# Nanobody substitutions at a site on D-aminoacyl-tRNA deacylase

A phenylalanine, set in a loop between an aspartate and an isoleucine, marks the nanobody's site on bacterial D-aminoacyl-tRNA deacylase. All structures and outcomes here are computed, with nothing measured in a laboratory.

Target sequence: MRTLVQRVTQAAVTVDSRTVGSIERGLLVFVGVGREDTVDEAEWLAKRVAGLRVFETPDGKMNLSVNEVGGSVLAVPQFTLYGECRKGMRPDFINAAPPDAARPVFDAFVDALRREKATVATGAFREHMHVTLVNDGPVTLWIERAHAASGAQAPVGVQ

Starting nanobody: QVQLQESGGGLVQAGGSLRLSCAASGSTVDDLNMDWDRQAPGKQRELVATISNGGSTRYADSVKGRFTISRDNAKNTVYLQMNSLKPEDTAVYYCNAWIIISISKAAQYWGQGTQVTVSS

Predicted complex (target, then binder):
């Protein structure tokens, strides 16, 4: 599961000139679901995003989470984060989950963020979205979790 | 709108072969991600094989080395060649397609399914 996280002063998603989700200060999170992703990857990433210390204290250090600054999260489904671009000019989406498989995992990510006490707005699944944002910094982070790395299995330390 | 028409299912003896076809209309198959899924009685639907818009392929571990997914752009058709068939391969096989060409629109379309029965 892949996330592209941007610190924003504001962000909004429109579909057919209608606002479907908007935030002021917070995090814009593009969310890509891979074919092997489960609720476990969604929950792990939600904890990382909610706890991510990228907001500045008065001394200018990035030391506060989105919740600690009273900010919000705008979660936007973005399967194109799984676009493979190294083998031609046309992106290959072999590893992107199809919409029916992706929706439950995206919803689990949103639900997990809300369990972490984040205020969450969302984009529209399967819609042509226009995304507007002001990146504050800029601060842009790539955070991912592969399914095979669930951590329940001892062989992670074995060669 | 994309429509999918499956064919090639039937009854076959263990160790035999079948070729499933999924003919697409309303889009070209090289613009689609195309999956073959199967559902056996009392089991959940599982992914069997994928061919991406870029021509990359993936297989379930249970079918690797026996099944081959391929695409014929001239016939606008995706194939599943099934060799060395086992009774455990008995299922309804579904083709499905989803479109990624529009970044913000991902439609998904299903065929009606075709029965494959492998006798021991």
């Amino acid at each position: 599961m892949r996330t592209l996280v941007q610190r924003v002063t504001q962000a909004a998603v429109t579909v057919d000139s209608r606002t479907v989700g908007s935030i002021e200060r917070g995090l814009l999170v593009f969310v890509g679901v891979g074919r092997e992703d489960t609720v476990d990857e969604a929950e792990w990433l939600a904890k990382r995003v909610a706890g991510l210390r990228v907001f500045e204290t008065p001394d200018g250090k990035m030391n506060l989470s989105v919740n600690e600054v009273g900010g919000s999260v705008l979660a936007v489904p973005q399967f194109t984060l799984y676009g493979e671009c190294r083998k031609g000019m046309r992106p290959d989406f072999i590893n992107a989950a199809p919409p029916d498989a992706a929706r439950p995992v995206f919803d689990a990510f949103v639900d997990a963020l809300r369990r972490e006490k984040a205020t969450v707005a969302t984009g529209a699944f399967r819609e042509h979205m226009h995304v507007t944002l002001v990146n504050d910094g800029p601060v842009t982070l790539w955070i991912e979790r592969a399914h095979a790395a669930s951590g329940a299995q001892a062989p992670v330390g074995v060669q | 709108q994309v429509q999918l028409q499956e064919s090639g299912g039937g009854l076959v003896q263990a160790g035999g072969s079948l070729r499933l076809s999924c003919a697409a209309s309303g889009s070209t198959v090289d613009d689609l991600n195309m999956d073959w899924d199967r559902q056996a009685p009392g089991k959940q639907r599982e992914l069997v094989a994928t061919i991406s818009n870029g021509g990359s392929t993936r297989y379930a571990d249970s079918v690797k080395g026996r099944f081959t997914i391929s695409r014929d752009n001239a016939k606008n058709t995706v194939y599943l060649q099934m060799n060395s068939l086992k009774p455990e391969d008995t299922a309804v096989y579904y083709c499905n397609a989803w479109i990624i060409i529009s970044i913000s629109k991902a439609a998904q379309y299903w065929g009606q399914g075709t029965q494959v029965t492998v006798s021991s």

Numbering is sequential along each chain, without an antibody numbering scheme. The phenylalanine is target F93, in the loop running from R90 to P98. Substitutions are always in the nanobody, and each variant is compared with the baseline, the best design so far.

1. D35Y/S104N comes out behind in the prediction. In CDR1, D35 forms a salt bridge with target R35, whereas the uncharged tyrosine rests against target P98. In CDR3, N104 still hydrogen-bonds to target H128 but lacks the serine's bonds to the target backbone at E127 and M129. Either loss could be responsible.

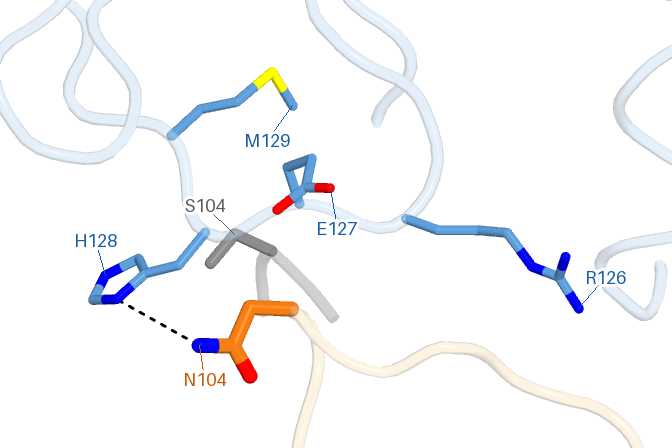
S104N beside target R126, E127, H128 and M129, with the old side chain gray, the new one orange and target residues blue. In every panel, a dashed line is a polar contact in that particular model; a bond that most other predictions lack is treated as absent in the text.

2. S102E/Q108L finishes level with the baseline. Both positions are in CDR3. S102 only grazes target F79, and the glutamate finds no steady partner. L108 stays against target D100 but gives up the glutamine's backbone hydrogen bond there and its contact with target P99, which appear dispensable in this setting.

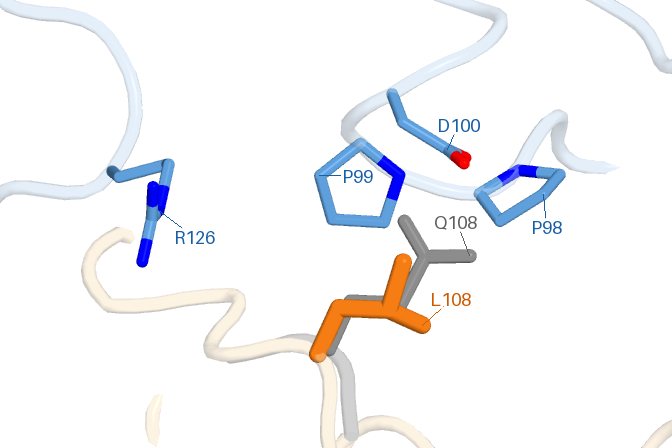
Q108L with target P98, P99, D100 and R126.

3. W98L/S104N/A106W falls far behind. No reliable binding pose emerges, so the new contacts are unknown. In the baseline, W98 of CDR3 covers target A96 through P99, and the small A106 sits against target F79. Shrinking one side chain while enlarging the other may spoil the fit, though S104N could also contribute.

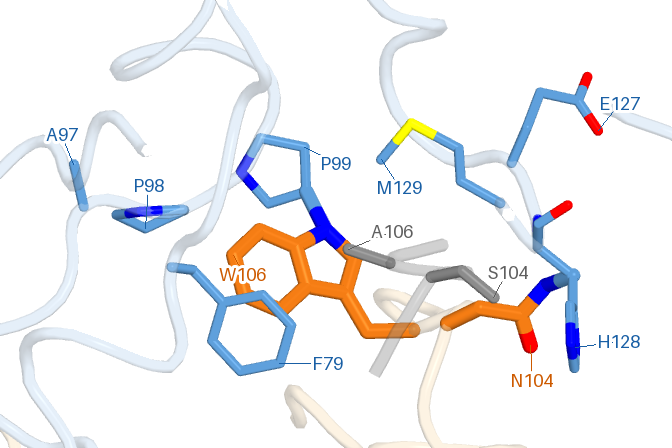
S104N and A106W with target F79, A97, P98, P99, E127, H128 and M129.

4. D31H/S56T/S104N trails the baseline. Histidine, mostly neutral, cannot sustain the salt bridge from D31 of CDR1 to target R90. T56 in CDR2 preserves the serine's contacts with target D92 and I94. N104 shifts to target Q78 and M129, abandoning the serine's backbone bonds. Every variant carrying S104N has lost ground, but none isolates it.

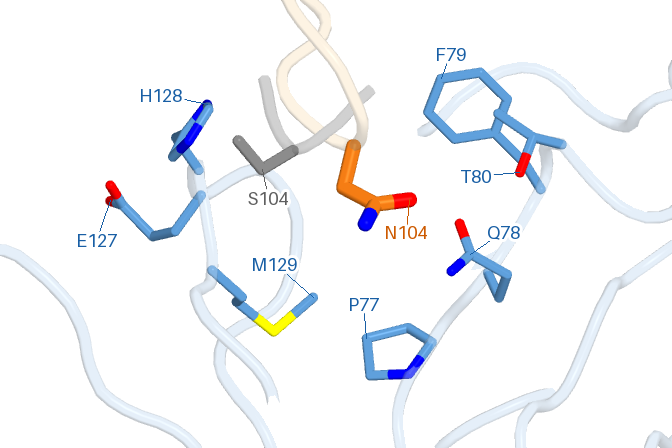
S104N with target P77 to T80 and E127 to M129.

5. G54N/R58L/K105D makes no appreciable difference to the prediction. In CDR2, N54 adds a hydrogen bond to the target backbone at R90, while neighboring N53 loses its bond to target F93. L58 retains contact with target I94 but forfeits the arginine's salt bridge to E36 and hydrogen bond to N95. In CDR3, D105 lacks the lysine's contacts with target E127 and H128. Gains and losses may cancel.

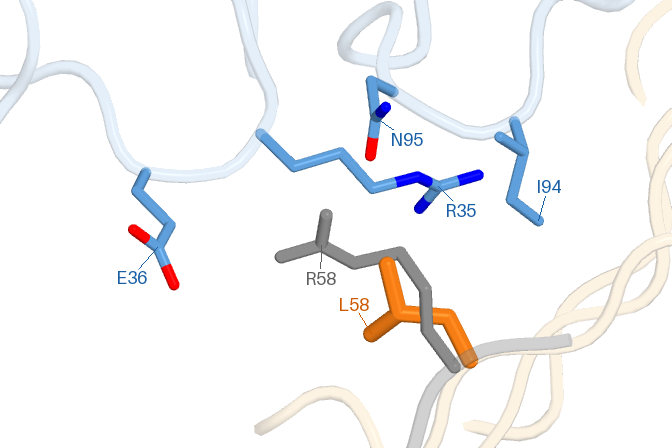
R58L with target R35, E36, I94 and N95.

6. G54V/I100P comes out ahead and becomes the baseline. Where glycine offered almost no contact, V54 lies against target R90 and D92. P100 in CDR3 meets target F79 and F93, as the isoleucine did. Valine plausibly adds buried surface, and proline may stiffen the loop against the aromatic rings, but their contributions cannot be separated.

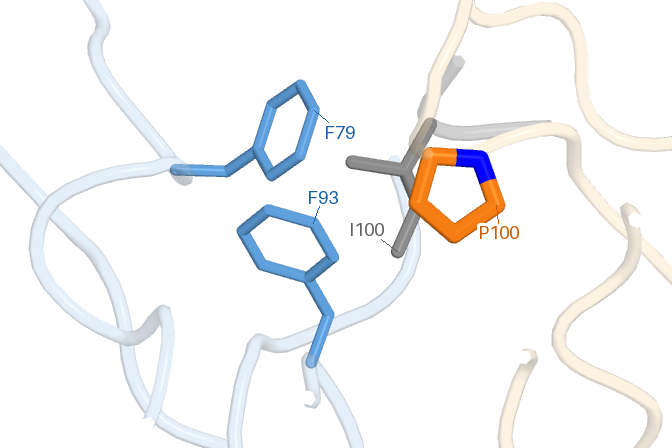
I100P with target F79 and F93.

7. With S52K/Q108P, the prediction drops far behind and yields no dependable pose. S52 in CDR2 had hydrogen-bonded to target D92 while touching I94, a space that may be too tight for lysine despite its complementary charge. Position 108, against target P99 and D100, accepted leucine earlier, but proline could distort the backbone.

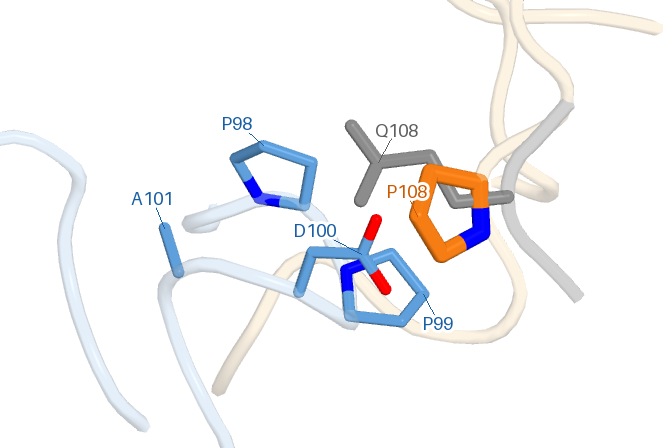
Q108P, laid onto the earlier design's pose, with target P98, P99, D100 and A101.

8. D31E/R58K/I101E moves ahead and is carried forward. E31 lacks the aspartate's salt bridge to target R90, but E101 in CDR3 forms one where isoleucine had made little contact. K58 keeps its contacts with target I94 and N95. It loses the arginine's salt bridge to target E36, but also its close approach to the like-charged R35. Better placement of charge may explain the gain, which comes even as nanobody N53 loses its hydrogen bonds to the target backbone at P91 and F93.

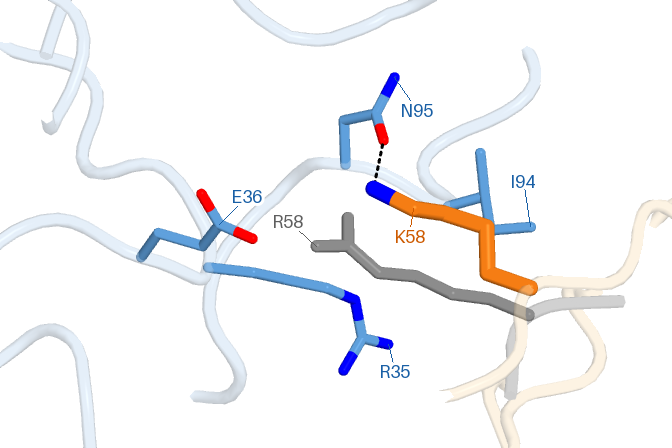
R58K with target R35, E36, I94 and N95.

9. N33V/W98M comes out behind this baseline. V33 in CDR1 touches target F93, but its side chain cannot make the asparagine's hydrogen bond to that residue's backbone. M98 holds target P98 and P99 without reaching F79, A96 and R126 as the broad tryptophan ring does. Nanobody N53 recovers its bonds, apparently too little compensation.

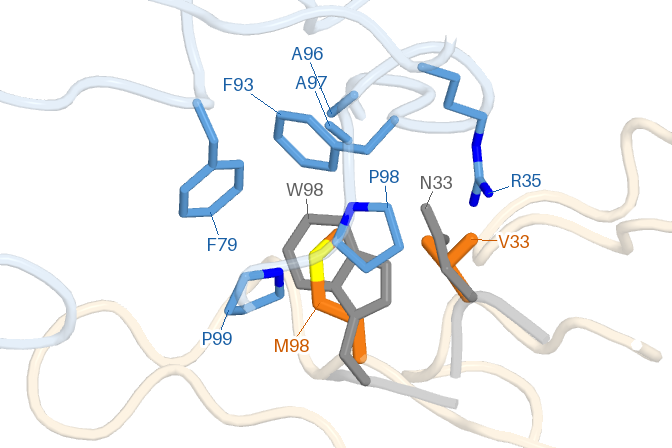
W98M and N33V with target R35, F79, F93 and A96 to P99.

10. The prediction also places W98F/I99D/I103G behind. F98 keeps target F79, P98 and P99 but misses A96 and R126. Further along CDR3, D99 lacks the backbone hydrogen bond that I99 made to target R126, and G103 gives up the isoleucine's contact with target H128. Thinner packing and a more flexible loop are plausible causes.

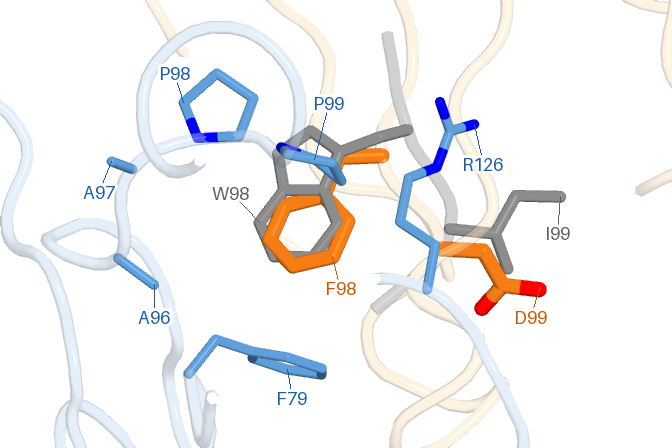
W98F and I99D with target F79, A96 to P99 and R126.

11. N33Y/N53W ends far behind. Y33 keeps the hydrogen bond to the backbone of target F93 and adds contacts with D92 and I94. W53 presses on target R90 and F93 and bonds to the backbone of P91, all residues the asparagine only brushed. These gains do not explain the result, but the bulky rings may displace their neighbors: nanobody D30 and E101 lose their bonds to target R90, although E31 gains a salt bridge there.

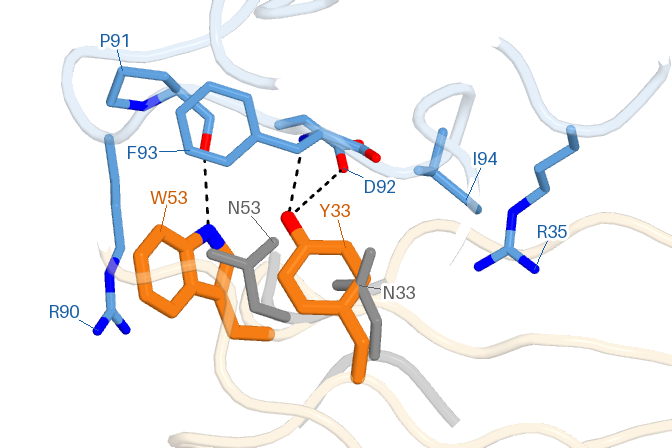
N33Y and N53W with target R35 and R90 to I94.

12. S52T/P100K/I103V leaves the design far behind as well. T52 retains the serine's contacts with target D92 and I94. K100 touches target F79 but loses F93, and V103 slips off target H128. Nanobody D30 and N33 also lose their hydrogen bonds to the target loop. The threonine's extra methyl, or a long charged chain beside the aromatic rings, may disturb the fit.

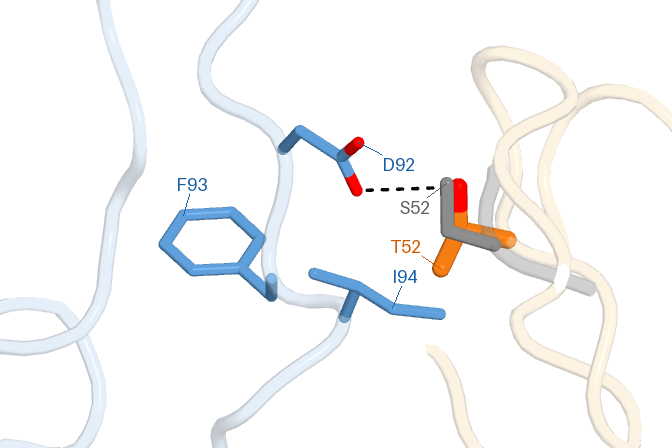
S52T with target D92, F93 and I94.

13. N33G/I99M comes out behind. Glycine removes the side chain that bonded to the backbone of target F93, and M99 lacks the backbone bond to target R126. Nanobody W98 shifts toward target F93 and away from F79, A96 and P99, suggesting that these positions help to seat the tryptophan.

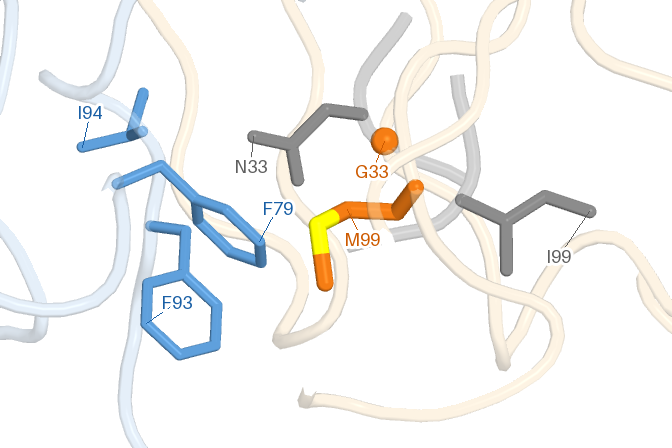
N33G and I99M with target F79, F93 and I94.

14. I99N/P100A/I103V draws level with the baseline, which is retained. N99 loses the backbone bond to target R126, A100 keeps target F93 but not F79, and V103 stays on target H128. Nanobody N53 regains its hydrogen bonds, perhaps offsetting the losses. Since valine is tolerated here, I103V alone is an unlikely explanation for variant 12.

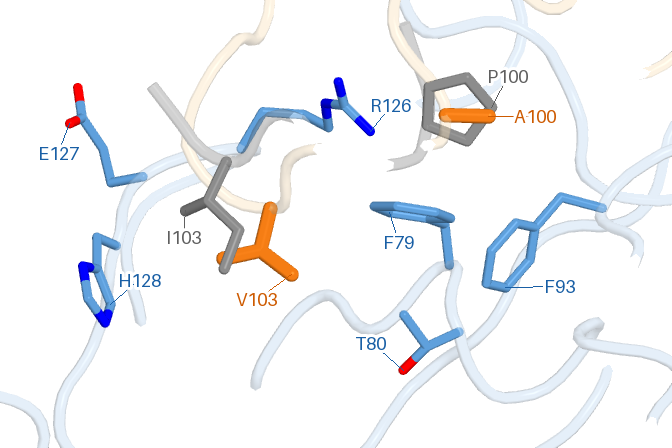
P100A and I103V with target F79, T80, F93 and R126 to H128.

15. S52D/S56P lands far behind. Both serines had hydrogen-bonded to target D92. Nanobody D52 instead puts a negative charge beside it, and P56 has no hydroxyl to offer. New bonds from D52 to the target backbone at F93 and I94 seem not to make up for this, and nanobody D30 and N33 again lose their hydrogen bonds.

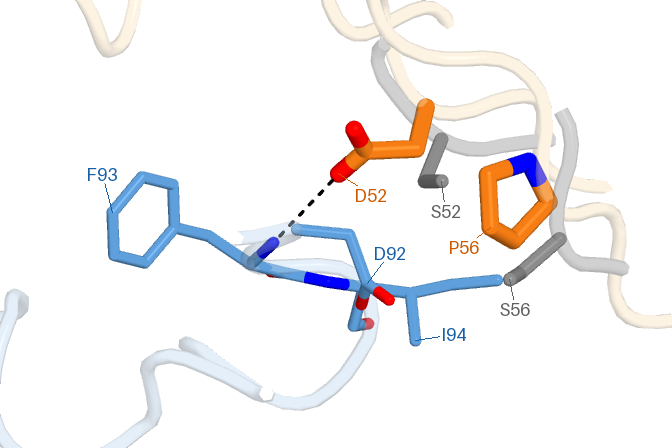
S52D and S56P with target D92, F93 and I94.

The best design is variant 8, which carries D31E/G54V/R58K/I100P/I101E and comes out far ahead of the start, with a confidently predicted interface.

Final nanobody: QVQLQESGGGLVQAGGSLRLSCAASGSTVDELNMDWDRQAPGKQRELVATISNVGSTKYADSVKGRFTISRDNAKNTVYLQMNSLKPEDTAVYYCNAWIPESISKAAQYWGQGTQVTVSS

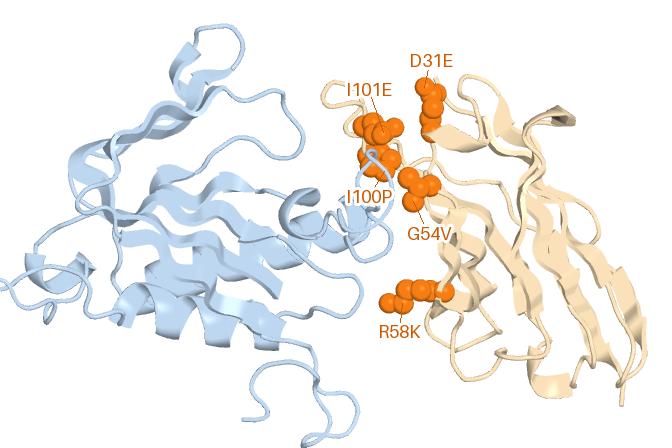
The final complex, with the target pale blue, the nanobody pale orange and side chains that differ from the start as orange spheres.

Because substitutions came in groups, the preferences at individual positions are inferences. Along the target loop from R90 to N95, the predictions favor modestly sized partners: N33 bonding to the backbone of target F93, the hydroxyls of S52 and S56 meeting target D92, V54 adding nonpolar contact, and K58 reaching target I94 and N95. Acidic side chains suit the target's arginines, with nanobody D35 facing R35 and E101 facing R90.

On the neighboring hydrophobic surface, the predictions favor tryptophan at nanobody position 98, spanning target F79, A96, P98 and P99, and a compact nonpolar residue, proline or perhaps alanine, at position 100 against target F93. Nanobody positions 99, 102, 105 and 108 appear more forgiving.

The predictions disfavor variants that shrink W98, replace S52, N33 or S104, crowd the target loop with large rings, or set a negative charge beside target D92.